# A nanobody against a *Capnocytophaga* lipocalin

The surface covered by this nanobody was made mostly of β-strands and adjoining loops, with many acidic side chains and some aromatic and aliphatic ones. It belonged to a lipocalin family protein from *Capnocytophaga sputigena*, of which the sequence below may represent one domain.

Target: NNQTNNQTNNQTNNQTNNNNNNNLVGSWIIESETENGIAKVLNECEKKNTYTFTTDNKYSLVSYDKNPANNQCKENLEEGTYTITGKQIVLTEKGDRIGEADEATFSIANNKLTLTFEDFNESSSATETTIYIYKRK

Starting nanobody (VHH): QVQLQESGGGLVQPGGSLRLSCIASGRTSSIHKMGWFRQVPGKERTFVSGINWRSGSTYYVNSVKGRFTISRDRAKNTVYLQMNSLKPEDTAVYYCAAKDLAGAPIYWGQGTQVTVSS

Computed backbone of the complex, before any changes:
Amino acid sequence: NNQTNNQTNNQTNNQTNNNNNNNLVGSWIIESETENGIAKVLNECEKKNTYTFTTDNKYSLVSYDKNPANNQCKENLEEGTYTITGKQIVLTEKGDRIGEADEATFSIANNKLTLTFEDFNESSSATETTIYIYKRK
Amino acid sequence: QVQLQESGGGLVQPGGSLRLSCIASGRTSSIHKMGWFRQVPGKERTFVSGINWRSGSTYYVNSVKGRFTISRDRAKNTVYLQMNSLKPEDTAVYYCAAKDLAGAPIYWGQGTQVTVSS
Repeated sequence: NNQTNNQTNNQTNNQTNNNNNNNLVGSWIIESETENGIAKVLNECEKKNTYTFTTDNKYSLVSYDKNPANNQCKENLEEGTYTITGKQIVLTEKGDRIGEADEATFSIANNKLTLTFEDFNESSSATETTIYIYKRK
Repeated sequence: QVQLQESGGGLVQPGGSLRLSCIASGRTSSIHKMGWFRQVPGKERTFVSGINWRSGSTYYVNSVKGRFTISRDRAKNTVYLQMNSLKPEDTAVYYCAAKDLAGAPIYWGQGTQVTVSS
């Protein structure tokens, strides 16, 4: 749907950087995943993984697992809510969850969404970084 | 897809201890979180404890804090729940759970029974 907003001052209450919240809304299909700088090979099912973010602060993630027995893709659905603070996004899964909500740094440029997750590894005393890049659908 | 297999449940007297183990197999490189839930017949499964797989950060429901300790061994793809000072209220089927950020649903084990009674 076209947004017919009659505001001549689209920046009256928001700086250009705050448009990231509005730019997040929509659907995003995975393009790549890296772990600690090393690209992961996505199989044919995983390449269809899709985030959708809506204006009511809800998200869905439709993901696909490859069944090794018959090579068919099994669809999975995750739903929840999201909140944004600066460049941080917090994803809170509805229903069954394990531990705390997921937190990532996000950015949007050139119709690509980048989600960066950082996890501290106590055994190595190092931060491990996973970067997902999604393309707008 | 991730397969989870629990072990370590059993019958124990109040005040006793048990150690649950859960071995993950299959596509384990994508695991983000693992944890334990428990279920009493006729009630829904409830969260007990979780661990961020890479950072090792741990989380507990208030009723088990100080008594239960979750840990993981990434080399063995195994999460543990050390349960000390067990109470009759801890009696339940304990389920191992895993979650990844690539959007798989929560993967569940088959459950292991823990019974605390004299």

All structures and binding outcomes here came from computational prediction, and none was measured experimentally. Residues are numbered sequentially along each chain, without an antibody numbering scheme. Every replacement was made in the nanobody, and each design was compared with the template, the best sequence up to that point.

## CDR3 and the overall pose

D100F+I106T, both in CDR3, was predicted to be highly advantageous. The starting nanobody had no reliably modelled binding position, so there were no earlier contacts to compare. F100 made no consistent contact with the target, and T106 only grazed the target's E93 and D96. Removing a negative charge may have eased the approach to an acidic surface, but neither replacement could be credited separately. This design became the template.

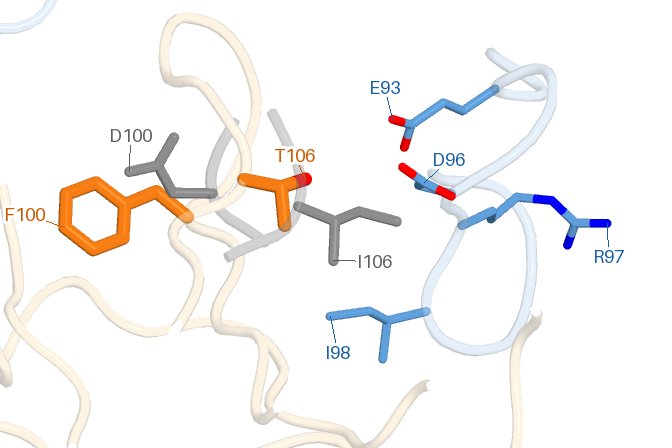
D100F+I106T near the target's E93, D96, R97 and I98, with old side chains in gray, new ones in orange and target residues in blue. Each close-up shows one of several predicted models, with close polar atoms joined by dashes; a bond that most other predictions lack is treated as absent in the text.

G103V, also in CDR3, was predicted to be very helpful. The glycine backbone had hydrogen-bonded to the target's N49, whereas valine lightly touched L61, S63 and E78. Elsewhere, the nanobody's R54 left the target's E35 for a salt bridge with D119, S30 bonded to E35, and R27 lost its salt bridge with E33. Valine restricts backbone motion and may have settled the loop in a way that reseated the nanobody. It was carried forward.

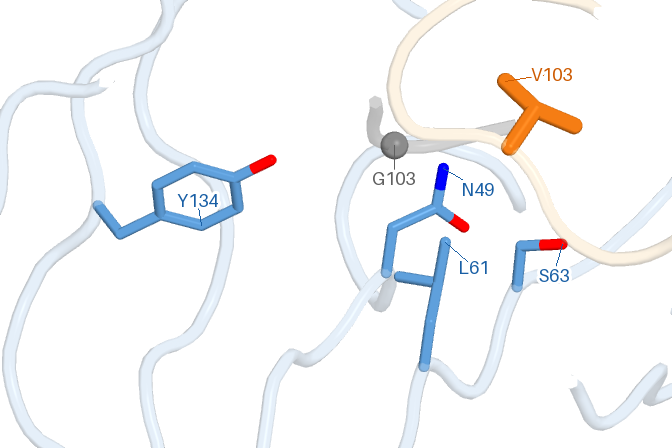
G103V with the target's N49, L61, S63 and Y134.

## The CDR2 edge and the base of CDR1

In CDR2, S55L was predicted to be severely damaging. Serine had skimmed the target's D119, F120 and N121, while leucine skimmed only D119. The salt bridge from the nanobody's R54 to D119 disappeared, as did the contacts of framework residues F37 and R45 with the target's D96. A larger, nonpolar side chain apparently fitted this edge poorly, and serine stayed.

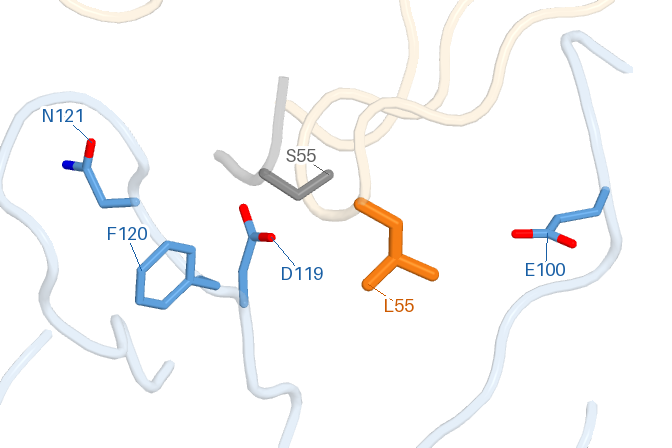
S55L beside the target's D119, F120 and N121.

G35R, at the end of CDR1, was predicted to be very harmful. Arginine packed against the target's I98, which glycine had hardly reached, but the nanobody shifted. Its K33 lost a hydrogen bond to the I98 backbone, and F37 lost its packing on D96 and I98. New contacts elsewhere did not compensate. The long side chain probably took up room that the target's loop needed, and it was discarded.

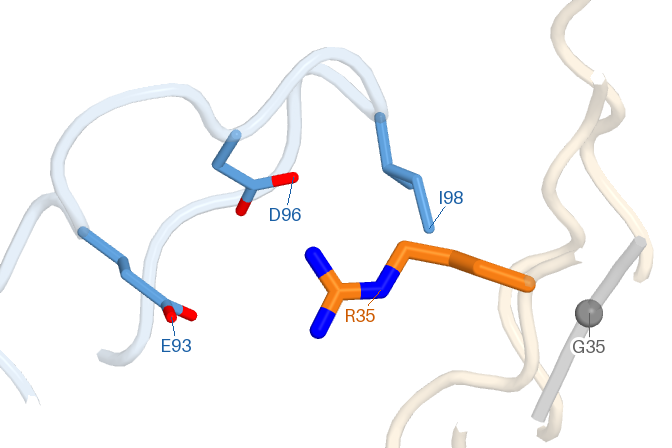
G35R with the target's E93, D96 and I98.

## The strands beneath CDR3 and the helix beside CDR1

For A104Q in CDR3, the predicted effect was strongly damaging. Alanine had nestled against the target's L61, N76, L77 and E78, with its backbone hydrogen-bonded to S63. Glutamine exchanged all of this for a hydrogen bond to D65, and the nanobody's R54 lost its bonds to D119, N121 and T130. A methyl group seemed to let the backbone lie close to the sheet. The template kept alanine.

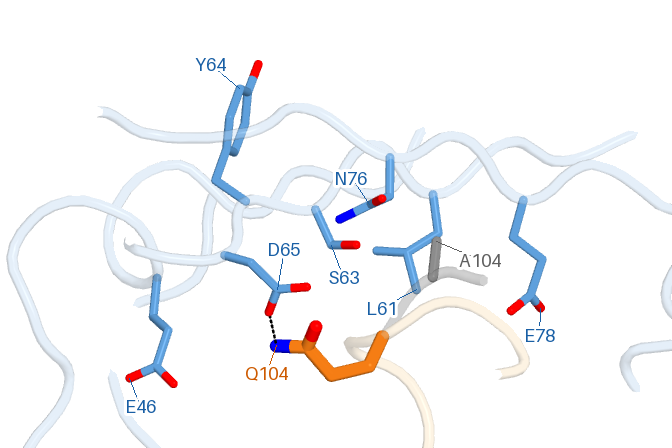
A104Q among the target's L61, S63, D65, N76 and E78.

The CDR1 replacement R27N was predicted to be helpful. A salt bridge with E46, in a target helix, became a hydrogen bond to the same residue, and the nanobody's S30 gained a hydrogen bond to the target's E33. The shorter, neutral side chain may have let CDR1 sit more comfortably, even on an acidic surface. N27 joined the template.

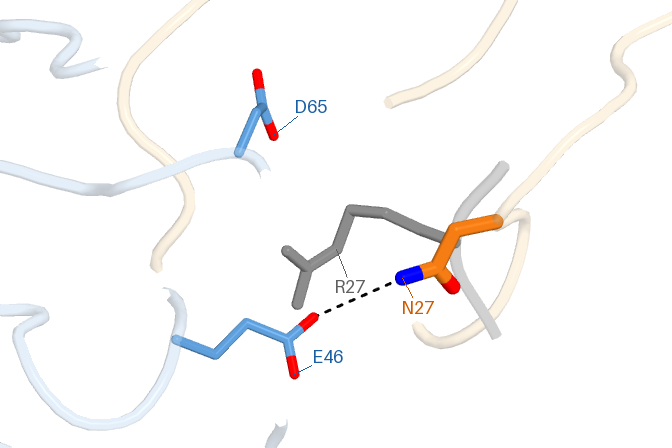
R27N near the target's E46 and D65.

## CDR2 and the residues facing I98

R54N+A97V, combining CDR2 and CDR3 replacements, was predicted to be harmful. R54 had formed a salt bridge with the target's D119, packed on D119 and E128, and hydrogen-bonded to T130 and the F117 backbone. Asparagine packed on D119 and N121 and made a backbone-to-backbone bond with E122. Position 97 packed on the target's I98 as either alanine or valine, although the nanobody's F37 lost that contact. Losing arginine's reach and charge was a plausible cause, but valine could also have contributed. Neither was kept.

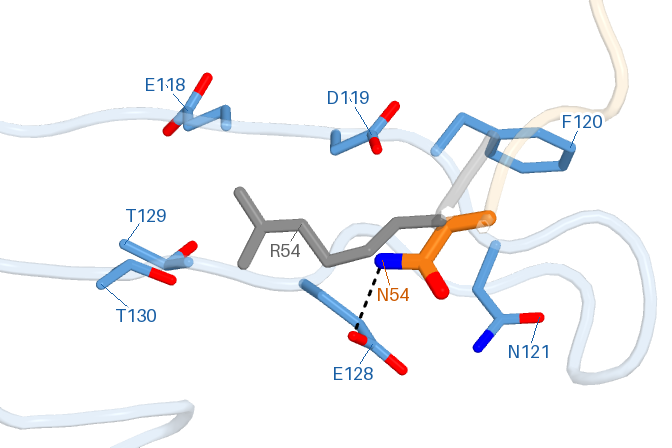
R54N with the target's D119, N121, E128 and T130.

M34F in CDR1 was predicted to be damaging. Both side chains made only marginal contact with the target's I98, and the nanobody's R54 lost its bond to the F117 backbone. This position usually points into the nanobody core, so the ring may have disturbed the loops indirectly. Methionine remained.

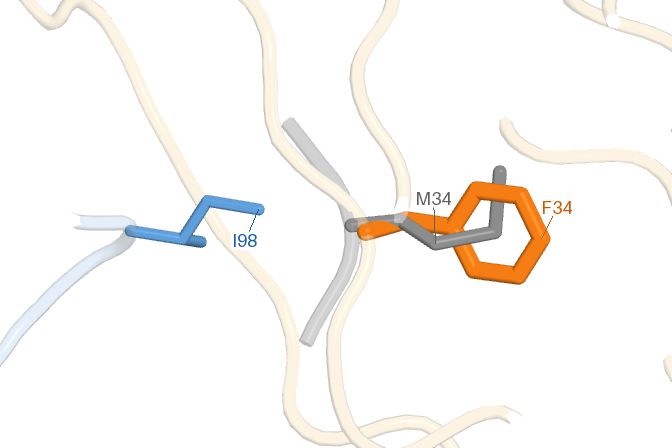
M34F near the target's I98.

## CDR1 and CDR3 across the sheet

Restoring the CDR1 arginine alongside a CDR3 replacement, N27R+A104N, was predicted to be highly damaging. In place of the N27 hydrogen bond, R27 formed salt bridges with the target's E33 and E46. N104 only brushed the sheet, losing alanine's packing and backbone bond to S63. The pose moved, and the nanobody's F37 and W108 left the target's D96. The result agreed with both earlier preferences, for N27 and A104, without showing which mattered more. The template stood.

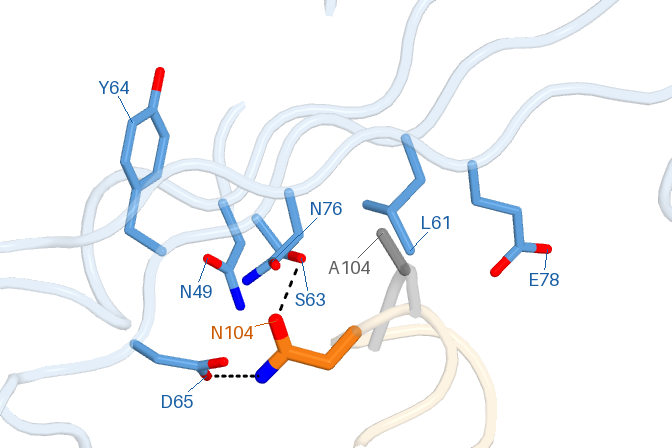
A104N with the target's N49, L61, S63 and E78.

L101F+A102S in CDR3 was predicted to be harmful. Leucine had packed on the target's F117, T130 and Y132, with a backbone hydrogen bond to Y132. Phenylalanine kept all but the T130 contact, while serine packed on Y132 as alanine had. The nanobody's H32 also lost its bond to the target's D102. The pair was dropped, with their separate effects unresolved.

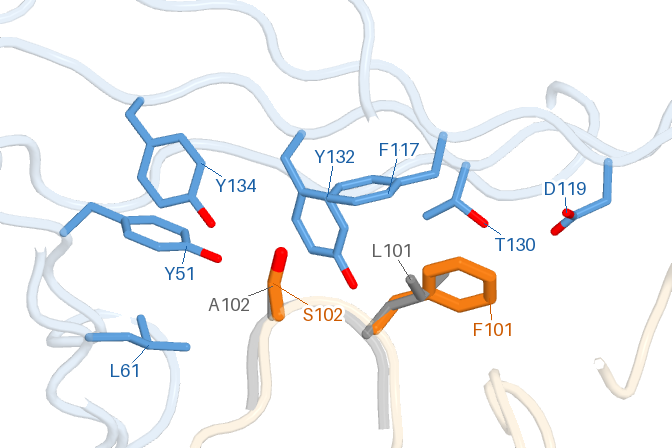
L101F+A102S against the target's F117, T130 and Y132.

## The target loops opposite CDR2 and CDR1

S55Y in CDR2 was predicted to be very harmful. Serine had lightly touched the target's D119 through E122, but tyrosine grazed only E122. The neighbouring nanobody residues N52 and R54 lost hydrogen bonds to D119 and the F117 backbone, respectively. Together with S55L, this suggested that bulk here upset the contacts of adjacent residues. Serine was retained.

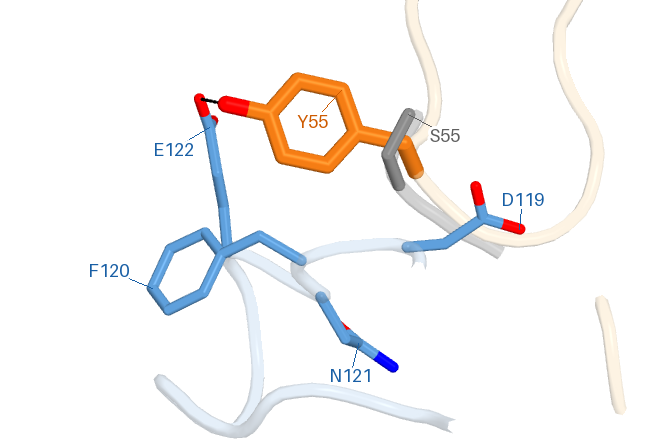
S55Y beside the target's D119, F120, N121 and E122.

The CDR1 charge reversal K33E was predicted to be severely damaging. Lysine had formed a salt bridge with the target's D102 and hydrogen bonds to the backbone of I98 and E100. Glutamate still packed on I98 and bonded to the G99 backbone, but lost all three of those polar links. Its negative charge was probably ill suited to a site of backbone oxygens and acidic side chains, and it was not adopted.

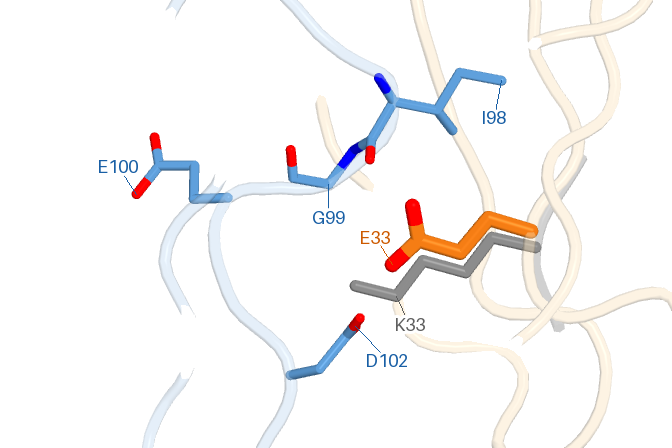
K33E with the target's I98, G99, E100 and D102.

## CDR1 and the aromatic patch under CDR3

S30L+L101F, in CDR1 and CDR3, was predicted to be damaging. Position 30 traded a hydrogen bond with the target's E33 for packing on E35, placing a nonpolar group against an acidic residue. F101 again held the target's F117 and Y132 but missed T130. Either change could have mattered, and the template was unchanged.

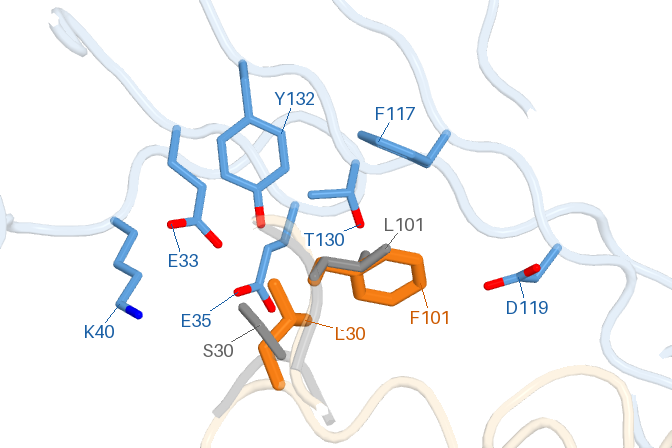
S30L+L101F with the target's E33, E35, F117, T130 and Y132.

In the same two loops, N27R+L101V was predicted to be strongly harmful. R27 made salt bridges with the target's E46 and D65, while the nanobody's S30 lost its bond to E33. The shorter V101 kept F117 and Y132 but no longer packed on T130. The nanobody's K33 also switched its salt bridge from D102 to D96. Since arginine at 27 had already fared worse than asparagine, valine's share was uncertain. Both were set aside.

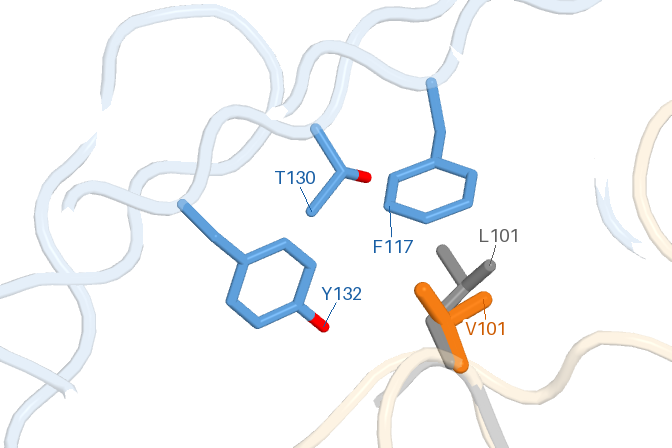
L101V against the target's F117, T130 and Y132.

L101W in CDR3 was predicted to be highly damaging. Tryptophan preserved leucine's contacts with the target's F117 and Y132 but packed on D119 instead of T130, and the nanobody's S30 lost its bond to E33. The broad ring may have been too large for the site, so leucine stayed.

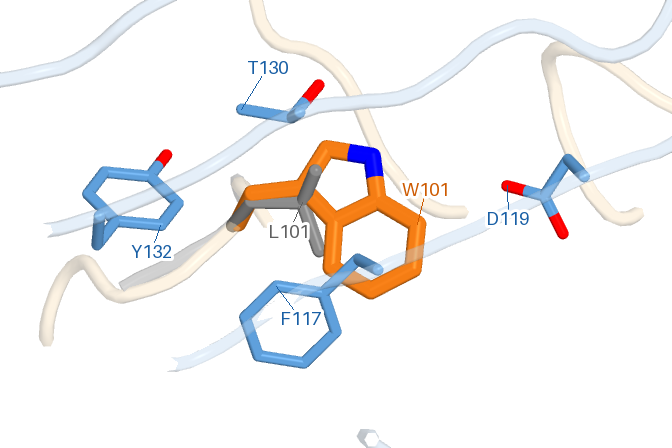
L101W with the target's F117, D119, T130 and Y132.

On its own, L101F was predicted to be harmful. Packing on the target's T130 was lost again, and new hydrogen bonds from the nanobody's S29 and S30 to the target's K40 did not make up the difference. This replacement could therefore have accounted for the decline in both pairs containing it. Every alternative to leucine missed T130, suggesting that shape mattered more than hydrophobic size. Phenylalanine was not kept.

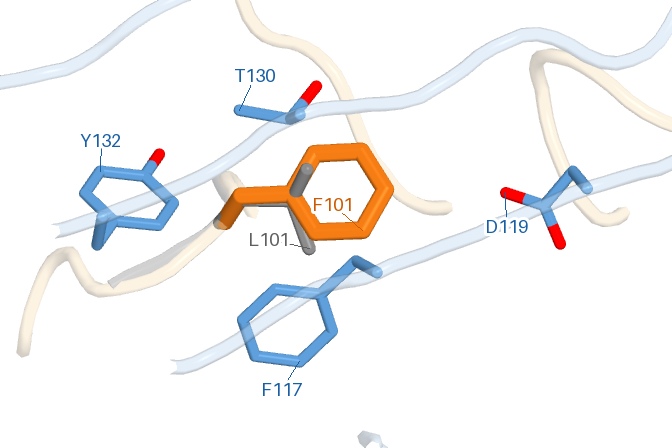
L101F with the target's F117, D119, T130 and Y132.

## The whole interface

The best design carried R27N+D100F+G103V+I106T. It had a confidently modelled interface and was predicted to bind far better than the starting nanobody.

Final nanobody: QVQLQESGGGLVQPGGSLRLSCIASGNTSSIHKMGWFRQVPGKERTFVSGINWRSGSTYYVNSVKGRFTISRDRAKNTVYLQMNSLKPEDTAVYYCAAKFLAVAPTYWGQGTQVTVSS

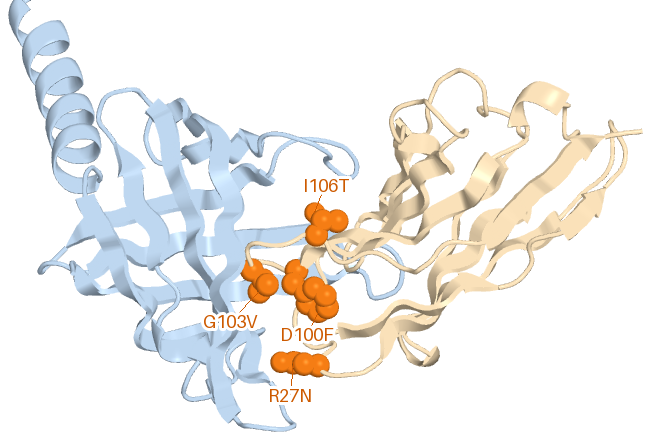
The final complex, with the target in pale blue, the nanobody in pale orange and side chains differing from the start as orange spheres.

The predictions favored positive charge at particular acidic sites: the nanobody's K33 facing the target's D102 and nearby backbone and, less certainly, R54 facing D119. Framework residues F37, R45, F47 and W108 gathered around the target's D96 and I98. Along the sheet, CDR3 did best with leucine at 101 against F117, T130 and Y132, and a small alanine at 104 beside L61 and S63. It also benefited from V103 and the F100 and T106 pair, although these made little direct contact. Near the target's E46 and E33, short polar residues at 27 and probably 30 were preferred.

The changes to avoid, according to the predictions, were added bulk at nanobody positions 34, 35, 55 and 104, an aromatic ring at 101, and negative charge at 33. Even on this acidic surface, arginine was disfavored at 27 and 35, so a positive charge appeared useful only where its side chain also fitted.